The target was a macro domain-containing protein from Bacillota.

Target sequence: MPADVIVNAANTTLLGGGGVDGAIHQAAGPELLEACRKLNGCKTGEAKITEAYNLTNAKYIIHTVGPVYSGAPTDPILLGSCYQKSLDLALAHGCERIAFPSISTGVYGYPLEEAAVVALSATLEWLERHPDAELTISYCCYKPAEREAYEKAFRQCNLIS

Starting nanobody, numbered sequentially: QVQLQESGGGLVQAGGSLRLSCAASRSIYGDYIVNWYRQPPGMQRELVATINTDDSTNYADSVKGRFTISRDRARNTVYLQMNSLKPEDTGVYYCNAIVFPTPELIIEAYWGQGTQVTVSS

Structure prediction before any mutation:
């Protein structure tokens, strides 16, 4: 999916992992790991930006760290912060197209339907606060279950029929 | 790319009415929400009215009962009918469209350039 910036679901070290993180590092090449080392990690709920290197259809990669799901009331706050901090960085770097994976819903255990609602709610709240932003925000689903969860969340929020 | 153009602003005496229009440059593909915001002089922008994808509406308390948002899908235009205007309604009015193209899981945001509304005593 073409985008100015692709969001990576990273861990706090920023030094790679499995899933989306592993695929992004593999596609971007080894210079990405070198850049990430210089960032000195990233706290849960925060985001940092790098160049996209060998990812030819993006200018930047935004690395964000979602919560390991515990059921605590801070989980949706931290997950929402991932989306909003990533949108902040995209806007600050003049980006118009941003693509998100499903953050925290793999080995971190965030229930898919709840995570999709947090993603959409955080995005809509952010857009309300940023009237000058003209963005295309895509939710890239790699698994059918992720797509089903996002479609359900879009309908629950009255975004589609 | 969709471009939004507001019109219908101007100078009006307190108690008067204005109808703002927000016209899209072409048909909006997919479901969409339209918001009207206003920015009073020297103040932060505030949400005034929303028309949702199912045509349900919401209003700020300060305008409820006086303002009506409506949509003409055939003309790609959203209206804000403003009745019983007060000096405190003075400001720049902006329309904003949040578009959800089907079948994609995408959110697109568009803004107009604004139209001035001035309500004199």
């Amino acid at each position: 999916m073409p985008a100015d910036v692709i969001v990576n679901a990273a861990n706090t070290t920023l030094l790679g992992g499995g899933g989306v993180d592993g695929a992004i590092h593999q596609a971007a090449g080894p210079e990405l790991l070198e850049a990430c080392r210089k960032l000195n990690g990233c706290k849960t709920g925060e985001a940092k930006i790098t160049e996209a290197y060998n990812l030819t259809n993006a200018k930047y990669i935004i690395h964000t760290v979602g919560p390991v799901y515990s059921g605590a009331p801070t989980d949706p706050i931290l997950l929402g912060s991932c989306y909003q901090k990533s949108l902040d960085l995209a806007l600050a770097h003049g980006c118009e197209r941003i693509a998100f994976p499903s953050i925290s819903t793999g080995v971190y255990g965030y229930p898919l339907e709840e995570a999709a609602v947090v993603a959409l709610s955080a995005t809509l709240e952010w857009l309300e606060r940023h009237p000058d932003a003209e963005l295309t925000i895509s939710y890239c689903c790699y698994k059918p279950a992720e797509r089903e969860a996002y479609e359900k969340a879009f309908r629950q929020c009255n975004l589609i029929s | 790319q969709v471009q939004l153009q507001e019109s219908g602003g101007g100078l009006v005496q307190a108690g008067g009415s204005l109808r703002l229009s927000c016209a899209a440059s072409r048909s909006i593909y997919g479901d969409y929400i339209v918001n009207w915001y206003r920015q009073p002089p020297g103040m932060q922008r505030e949400l005034v009215a929303t028309i949702n994808t199912d045509d349900s509406t919401n209003y700020a308390d300060s305008v409820k009962g006086r303002f009506t948002i409506s949509r003409d899908r055939a003309r790609n235009t959203v209206y804000l009918q403003m009745n019983s205007l007060k000096p405190e309604d003075t400001g720049v009015y902006y329309c904003n469209a949040i578009v959800f193209p089907t079948p994609e899981l995408i959110i697109e945001a568009y803004w107009g350039q604004g139209t001035q509304v001035t309500v004199s005593s």

Every structure and binding effect described here was computed, not measured.

The first mutant combined Pro103→Ile, Leu105→Ala and Ile107→Val in the nanobody's CDR3. Its predicted affinity was far lower than that of the starting design, which remained the reference, meaning the best design so far. In that design, Leu105 and Ile107 made backbone hydrogen bonds with target Tyr139 and Ile137, respectively, and both side chains lay against target Phe154. Shortening them probably removed hydrophobic packing, although the mutant could not be placed reliably on the target.

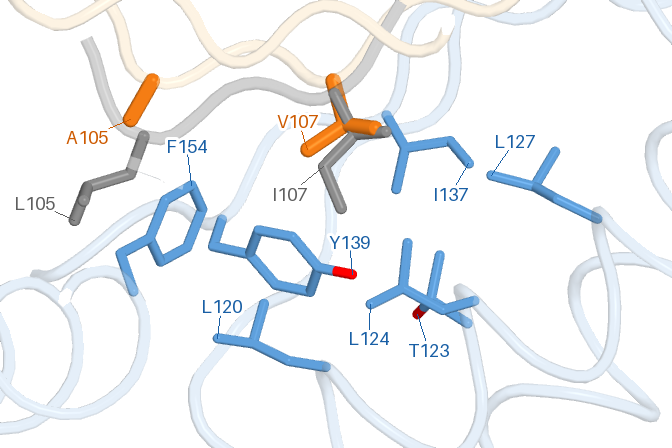
Leu105→Ala and Ile107→Val overlaid on the reference pose near target Ile137, Tyr139 and Phe154, with old side chains gray, new ones orange and target residues blue. These views use one predicted model apiece and draw its polar contacts as dashes; some don't hold up in repeat predictions, and the text doesn't count them.

Asp31→Thr in CDR1, together with Phe100→Trp in CDR3, lowered predicted affinity. Asp31 had only grazed the target's C-terminal tail, whereas Phe100 had rested on target Phe154 and Leu159. The larger indole may have fitted poorly there, but no dependable pose emerged to show it.

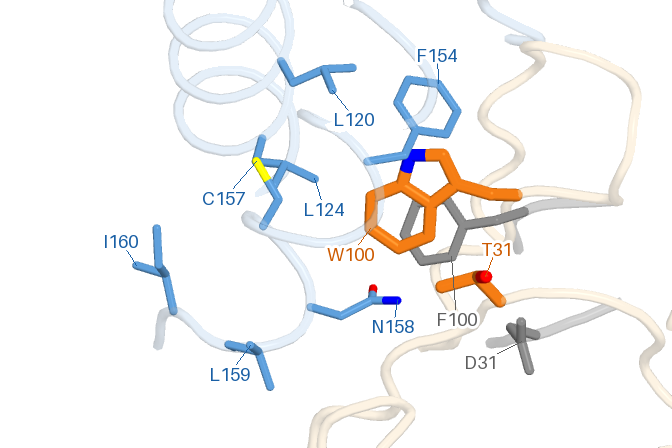
Phe100→Trp and Asp31→Thr with target Phe154, Leu159 and Ile160.

With Thr53→Ile, Ile98→Pro and Phe100→Tyr, predicted affinity was much lower. Thr53 in CDR2 had hydrogen-bonded to the backbone of target Asn158, which an isoleucine side chain cannot do. Proline might have distorted CDR3 where Ile98 had met target Leu124, and tyrosine brought a hydroxyl to a nonpolar contact. With the mutant's placement uncertain, any of the three could have contributed.

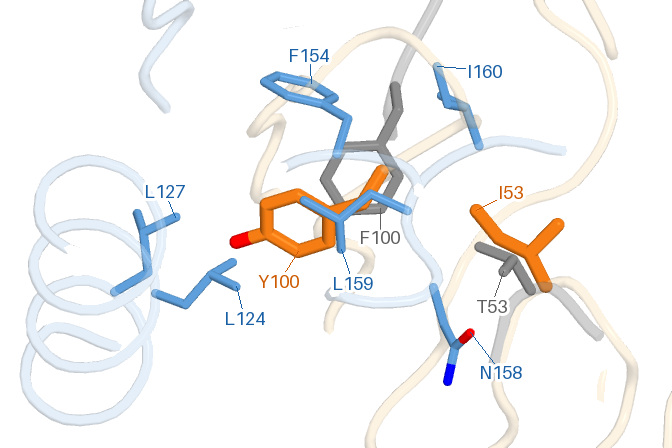
Thr53→Ile and Phe100→Tyr overlaid on the reference pose near target Phe154, Asn158 and Leu159.

Ile33→Asn, Leu105→Val and Tyr110→Ile also gave far lower predicted affinity, and no reliable complex. Ile33 and Tyr110 had been marginal contacts, but Leu105 had nestled among target Cys141, Arg147, Tyr150, Glu151 and Phe154. Valine is hydrophobic too, yet it is shorter and branches nearer the backbone, so it may not have reached into this pocket.

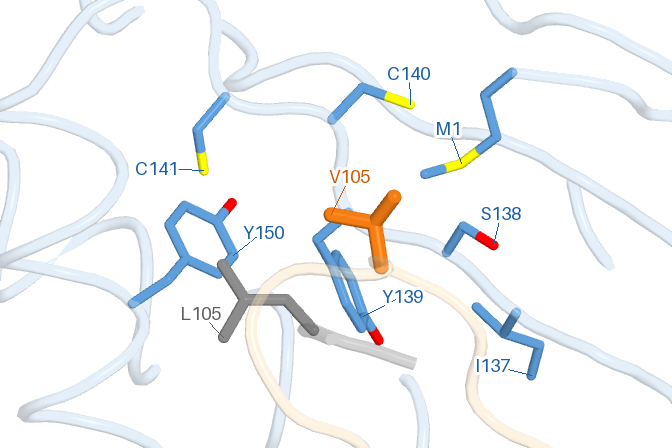
Leu105→Val overlaid on the reference pose beside target Tyr139, Cys141 and Tyr150.

The next mutant paired Phe100→Pro with Leu105→Phe, and predicted affinity fell steeply. Both original side chains had touched target Phe154. Although the new contacts were uncertain, a plausible reading was that proline gave up aromatic packing at one site while phenylalanine crowded the other.

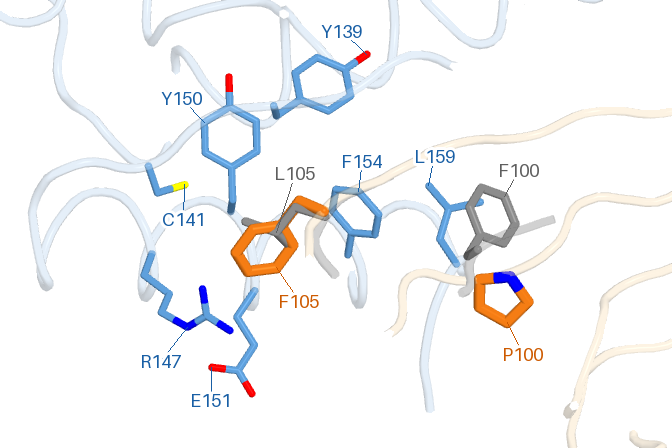
Leu105→Phe and Phe100→Pro with target Tyr150, Phe154 and Leu159.

For Ile33→Leu with Leu105→Asp, predicted affinity was again far lower. The first edit was conservative and affected a residue that had merely brushed target Leu159. The second put a carboxylate where leucine had lain against aromatic rings and target Glu151. Burying a charge beside another acid is costly, which made this the likelier cause, though there was no trustworthy pose to check.

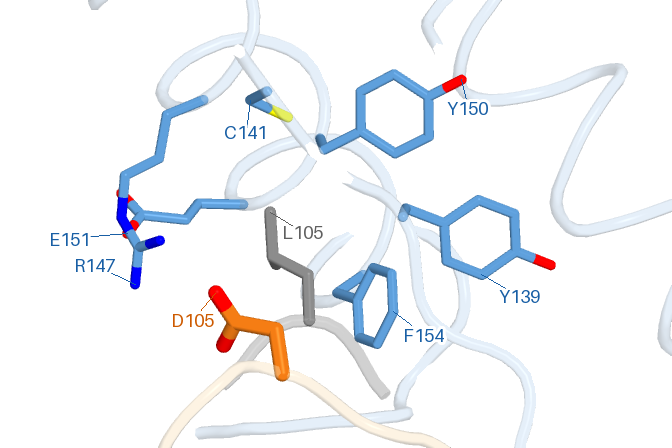
Leu105→Asp overlaid on the reference pose among target Arg147, Tyr150, Glu151 and Phe154.

Thr53→Asn, Ile106→Leu and Ala109→Ile lowered predicted affinity greatly and left the binding geometry unresolved. Ala109 had paired its backbone with target Leu135 while sitting against target Leu127, so a bulkier residue might have pushed the two backbones apart. The other edits could have disturbed the hydrogen bond from Thr53 to target Asn158 and the contact of Ile106 with target Ser138.

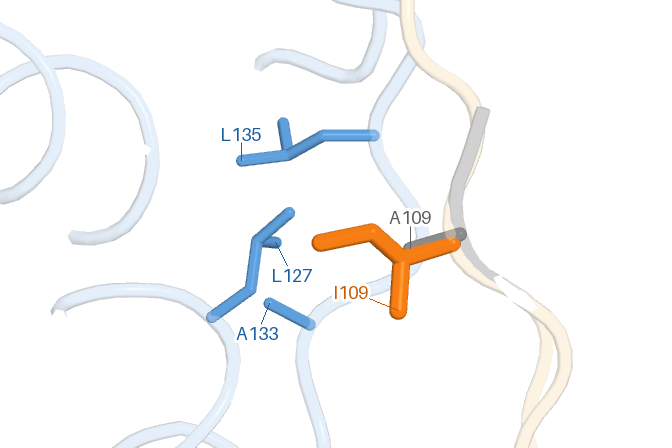
Ala109→Ile overlaid on the reference pose beside target Leu127, Ala133 and Leu135.

A mutant carrying Asp31→Pro, Leu105→Gly and Glu108→Leu had much lower predicted affinity. Glycine removed the pocket-filling side chain at 105 and probably loosened the backbone that had paired with target Tyr139. No convincing complex was obtained, and the effects of changing Asp31 near the target's tail and Glu108 against target Thr136 could not be separated from that loss.

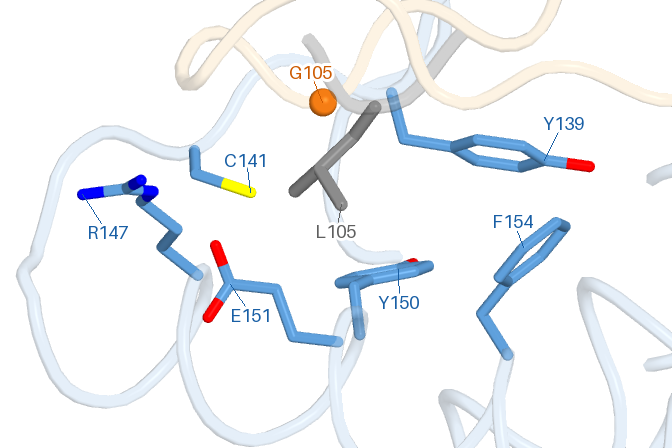
Leu105→Gly with target Tyr139, Cys141, Tyr150 and Phe154.

After Ile106→Leu, Ala109→Tyr and Tyr110→Thr, predicted affinity was far below that of the reference. The mutant's contacts could not be assigned, but it again placed a large residue where alanine had fitted against target Leu127. Crowding was a reasonable inference, with the caution that both mutants enlarging Ala109 also carried Ile106→Leu.

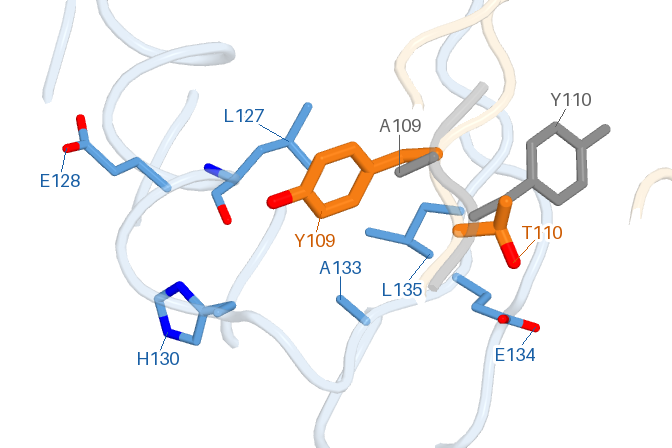
Ala109→Tyr and Tyr110→Thr overlaid on the reference pose near target Leu127, Glu134 and Leu135.

Combining Ile33→Thr, Phe100→Gly and Leu105→Asp made predicted affinity far lower, with no well-defined pose. All three edits reduced nonpolar surface that had faced target Phe154 or Leu159, which probably left that hydrophobic patch poorly covered. The starting design was still the reference.

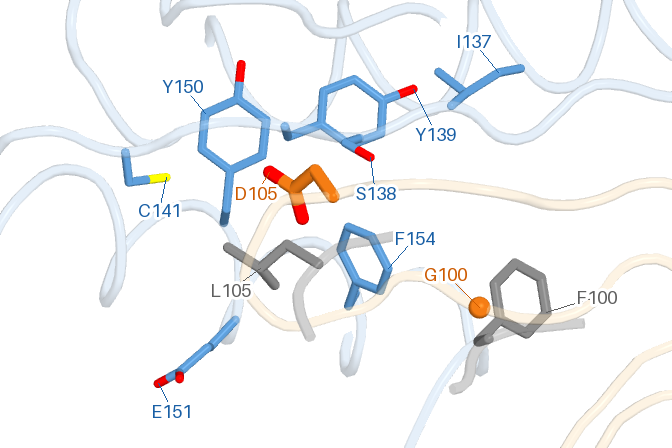
Leu105→Asp and Phe100→Gly overlaid on the reference pose near target Tyr139, Tyr150 and Phe154.

Asp31→Tyr and Val34→Ala, both in CDR1, gave higher predicted affinity. Where aspartate had skimmed the target's tail, tyrosine packed against Ile160 of that tail, a nonpolar partner suited to an aromatic ring. Binder Ile107 also gained a contact with target Thr123. Position 34 made no persistent contact before or after, so tyrosine offered the more direct explanation, though an indirect effect of alanine remained possible. Both edits entered the new reference.

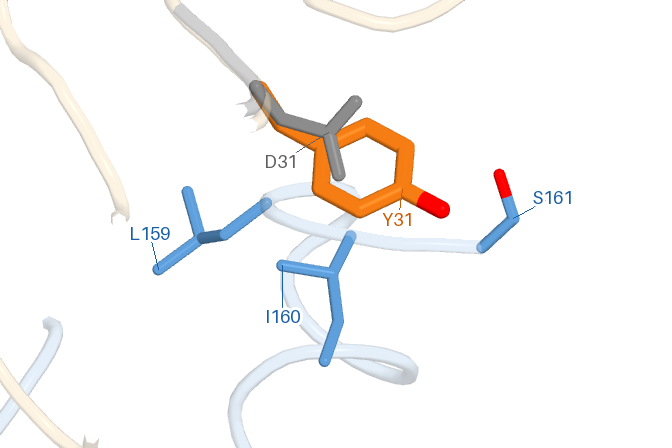
Asp31→Tyr with target Leu159, Ile160 and Ser161.

On this background, Pro103→Gln and Leu105→Ile lowered predicted affinity. The backbone hydrogen bonds from these positions to target Arg147 and Tyr139 both survived. Isoleucine still touched target Arg147, Tyr150 and Phe154, but traded packing against Glu151 for packing against Tyr139. So modest a change did not clearly explain the result; a poorer fit or the loss of proline's rigidity may have mattered.

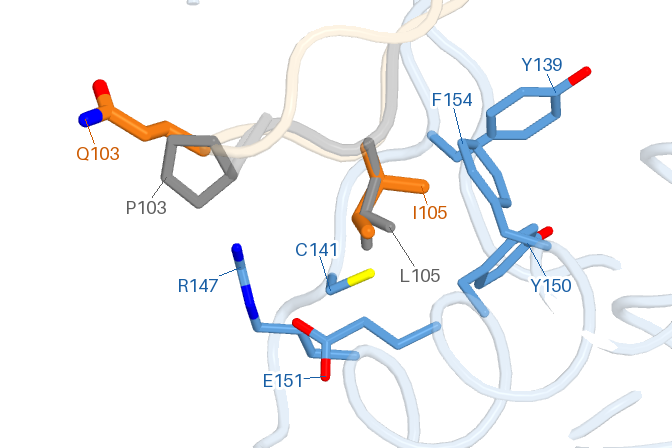
Leu105→Ile and Pro103→Gln with target Tyr139, Arg147, Glu151 and Phe154.

Tyr31→Lys, Pro103→Tyr and Leu105→Gly produced a much lower predicted affinity and no credible placement. The mutant gave up the ring that had met target Ile160, the proline next to target Arg147 and the leucine in the pocket. Reduced packing and a more flexible CDR3 were both likely costs.

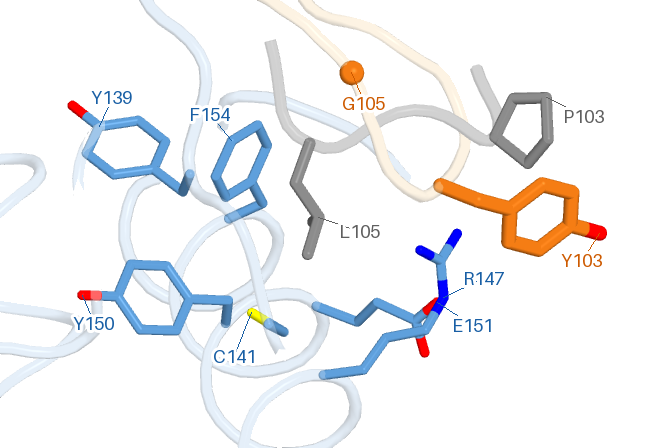
Leu105→Gly and Pro103→Tyr overlaid on the reference pose near target Arg147, Tyr150 and Phe154.

When Pro103→Ile accompanied Leu105→Glu, predicted affinity dropped sharply. Glutamate reaches farther than aspartate and could in principle pair with target Arg147, but no reliable pose supported such a salt bridge. The result suggested that this pocket preferred a nonpolar occupant despite the charged residues around it.

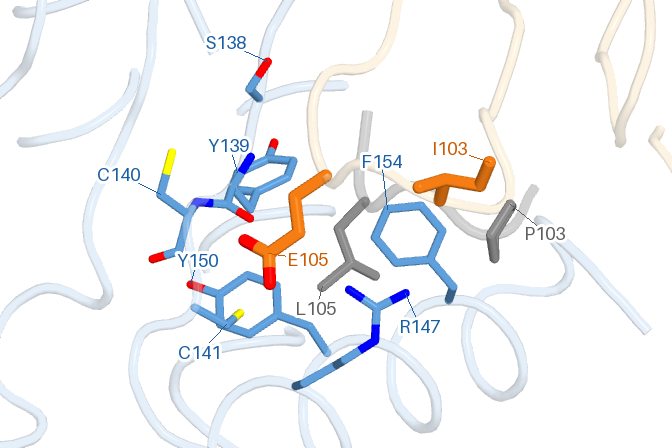
Leu105→Glu and Pro103→Ile overlaid on the reference pose near target Cys141, Arg147 and Tyr150.

With Asn96→Ser, Ile98→Trp and Pro101→Leu in CDR3, predicted affinity was higher. Ile98 had reached only target Leu124, whereas tryptophan spanned target Leu124, Leu127, Glu128 and Leu159. Its broad ring seemed well suited to bridging the leucines of a helix and the tail, although it was never tested alone. Position 96 still made no lasting contact, and Leu101 just reached target Phe154.

Elsewhere, binder Tyr37 gained a hydrogen bond to the backbone of target Glu128, and binder Leu47 and Thr50 met target Glu128 and Leu159, respectively. Binder Glu108 lost its packing against target Thr136. All three edits were carried into the reference.

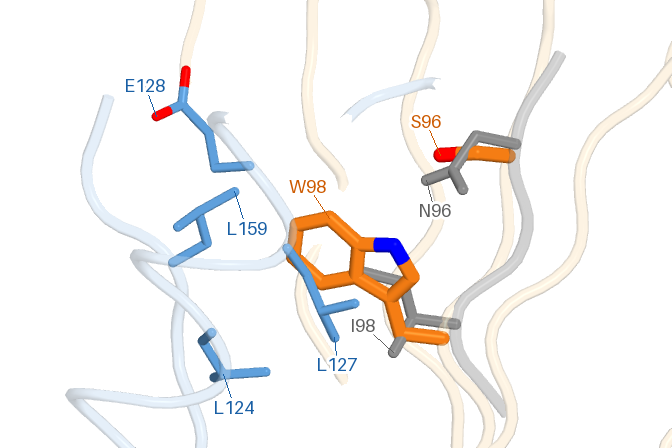
Ile98→Trp and Asn96→Ser with target Leu124, Leu127, Glu128 and Leu159.

Thr102→Glu, Leu105→Asn and Tyr110→Phe led to lower predicted affinity, and the nanobody adopted a different pose. Asn105 paired its backbone with target Cys141 instead of Tyr139 and kept none of leucine's packing. Position 102 exchanged its contact with target Phe154 for a glancing one with Arg147, and position 110 lost its light touch on target Glu134. The more polar side chains at 102 and 105 apparently could not hold the loop on the hydrophobic surface.

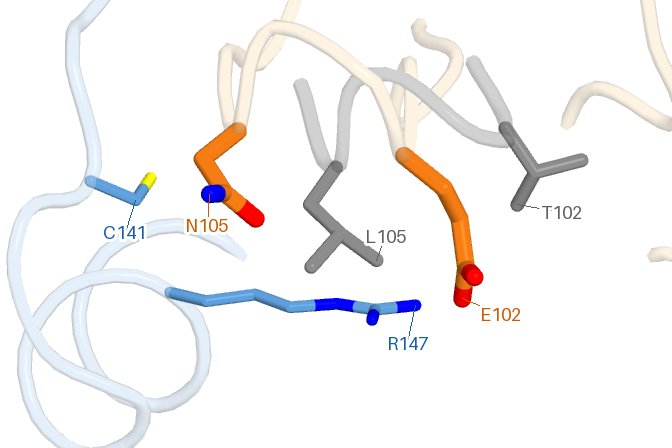
Leu105→Asn and Thr102→Glu near target Cys141 and Arg147, with the reference binder overlaid on the new pose.

A mutant with Leu105→Ala, Ile106→Phe and Ala109→Val showed far lower predicted affinity, leaving the reference unchanged. Its geometry was uncertain, but all three edits lay in the stretch that had run alongside a target strand. An underfilled pocket at 105, a bulky ring beside target Ser138 and crowding near target Leu135 were each possible causes.

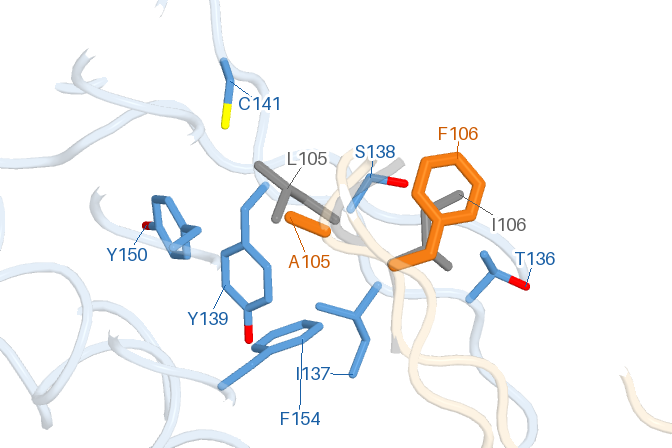
Leu105→Ala and Ile106→Phe with target Ser138, Tyr139, Tyr150 and Phe154.

Thr102→Ile, Glu104→Phe and Glu108→Leu made predicted affinity far higher. Threonine had rested only on target Phe154, while isoleucine also covered Glu151 and Arg155 on the same helix, presumably along the nonpolar parts of their side chains. Leu108 packed against target Thr136, which glutamate had scarcely reached, and binder Arg45 gained a contact with target Asp132. Phe104 had no stable target partner, so contacts did not explain its role. Removing two negative charges may also have helped near the target's acidic residues. All three edits were kept, including Glu108→Leu, which had earlier been discarded alongside Asp31→Pro and Leu105→Gly: a combination's outcome need not apply to each edit in it.

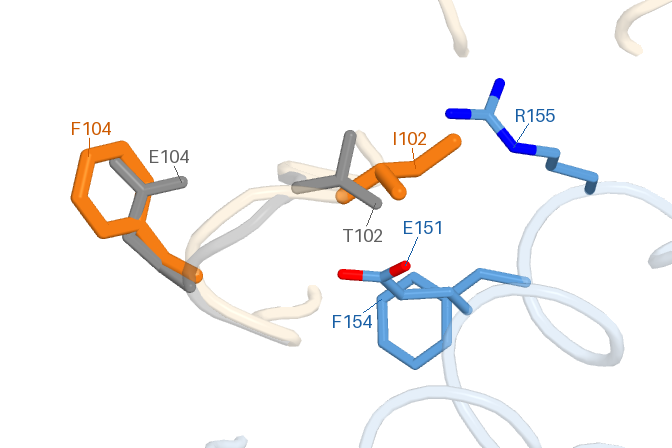
Thr102→Ile and Glu104→Phe with target Glu151, Phe154 and Arg155.

This mutant was the best design overall, with a confidently modelled interface and far higher predicted affinity than the start. It carried Asp31→Tyr, Val34→Ala, Asn96→Ser, Ile98→Trp, Pro101→Leu, Thr102→Ile, Glu104→Phe and Glu108→Leu.

Final sequence: QVQLQESGGGLVQAGGSLRLSCAASRSIYGYYIANWYRQPPGMQRELVATINTDDSTNYADSVKGRFTISRDRARNTVYLQMNSLKPEDTGVYYCSAWVFLIPFLIILAYWGQGTQVTVSS

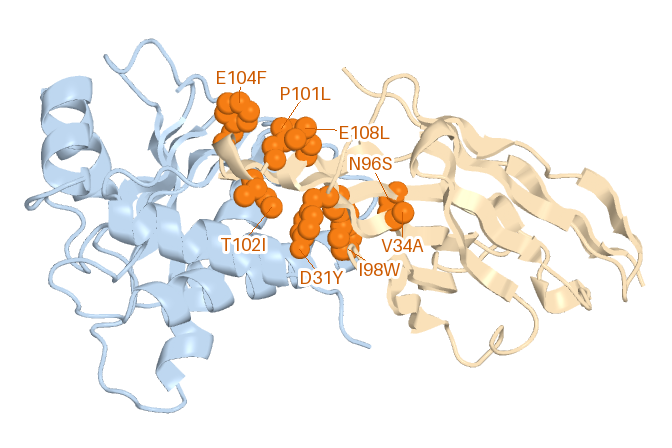
The final complex, with the target pale blue, the binder pale orange and side chains that differ from the start as orange spheres.

Taken together, the predictions favored a CDR3 that ran along the target's strand, with backbone hydrogen bonds from binder positions 105, 107 and 109 to target Tyr139, Ile137 and Leu135. They also favored hydrophobic side chains around target Phe154, supplied by Phe100, Ile102, Leu105 and Ile107. Gains came with a large aromatic at 98 facing the target's leucines, aliphatic residues at 102 and 108, and tyrosine at 31, which in the final model packed against target Arg155 and hydrogen-bonded to its backbone. Around this core, binder Asn52 and Asn58 hydrogen-bonded to the target's tail, while framework Tyr37, Arg45 and Trp111 engaged the target from Glu128 to Glu134, including a salt bridge from Arg45 to Asp132.

Because edits always came in groups, the warnings rested on recurring patterns. Every mutant that replaced Leu105 had lower predicted affinity, whether the substitute was smaller, aromatic, polar, charged or merely branched differently. The same held for those that replaced Phe100, Pro103 or Ile106, enlarged Ala109, or introduced glycine or proline at the interface. The predictions therefore favored preserving the paired backbone and its leucine anchor while extending nonpolar contact around them.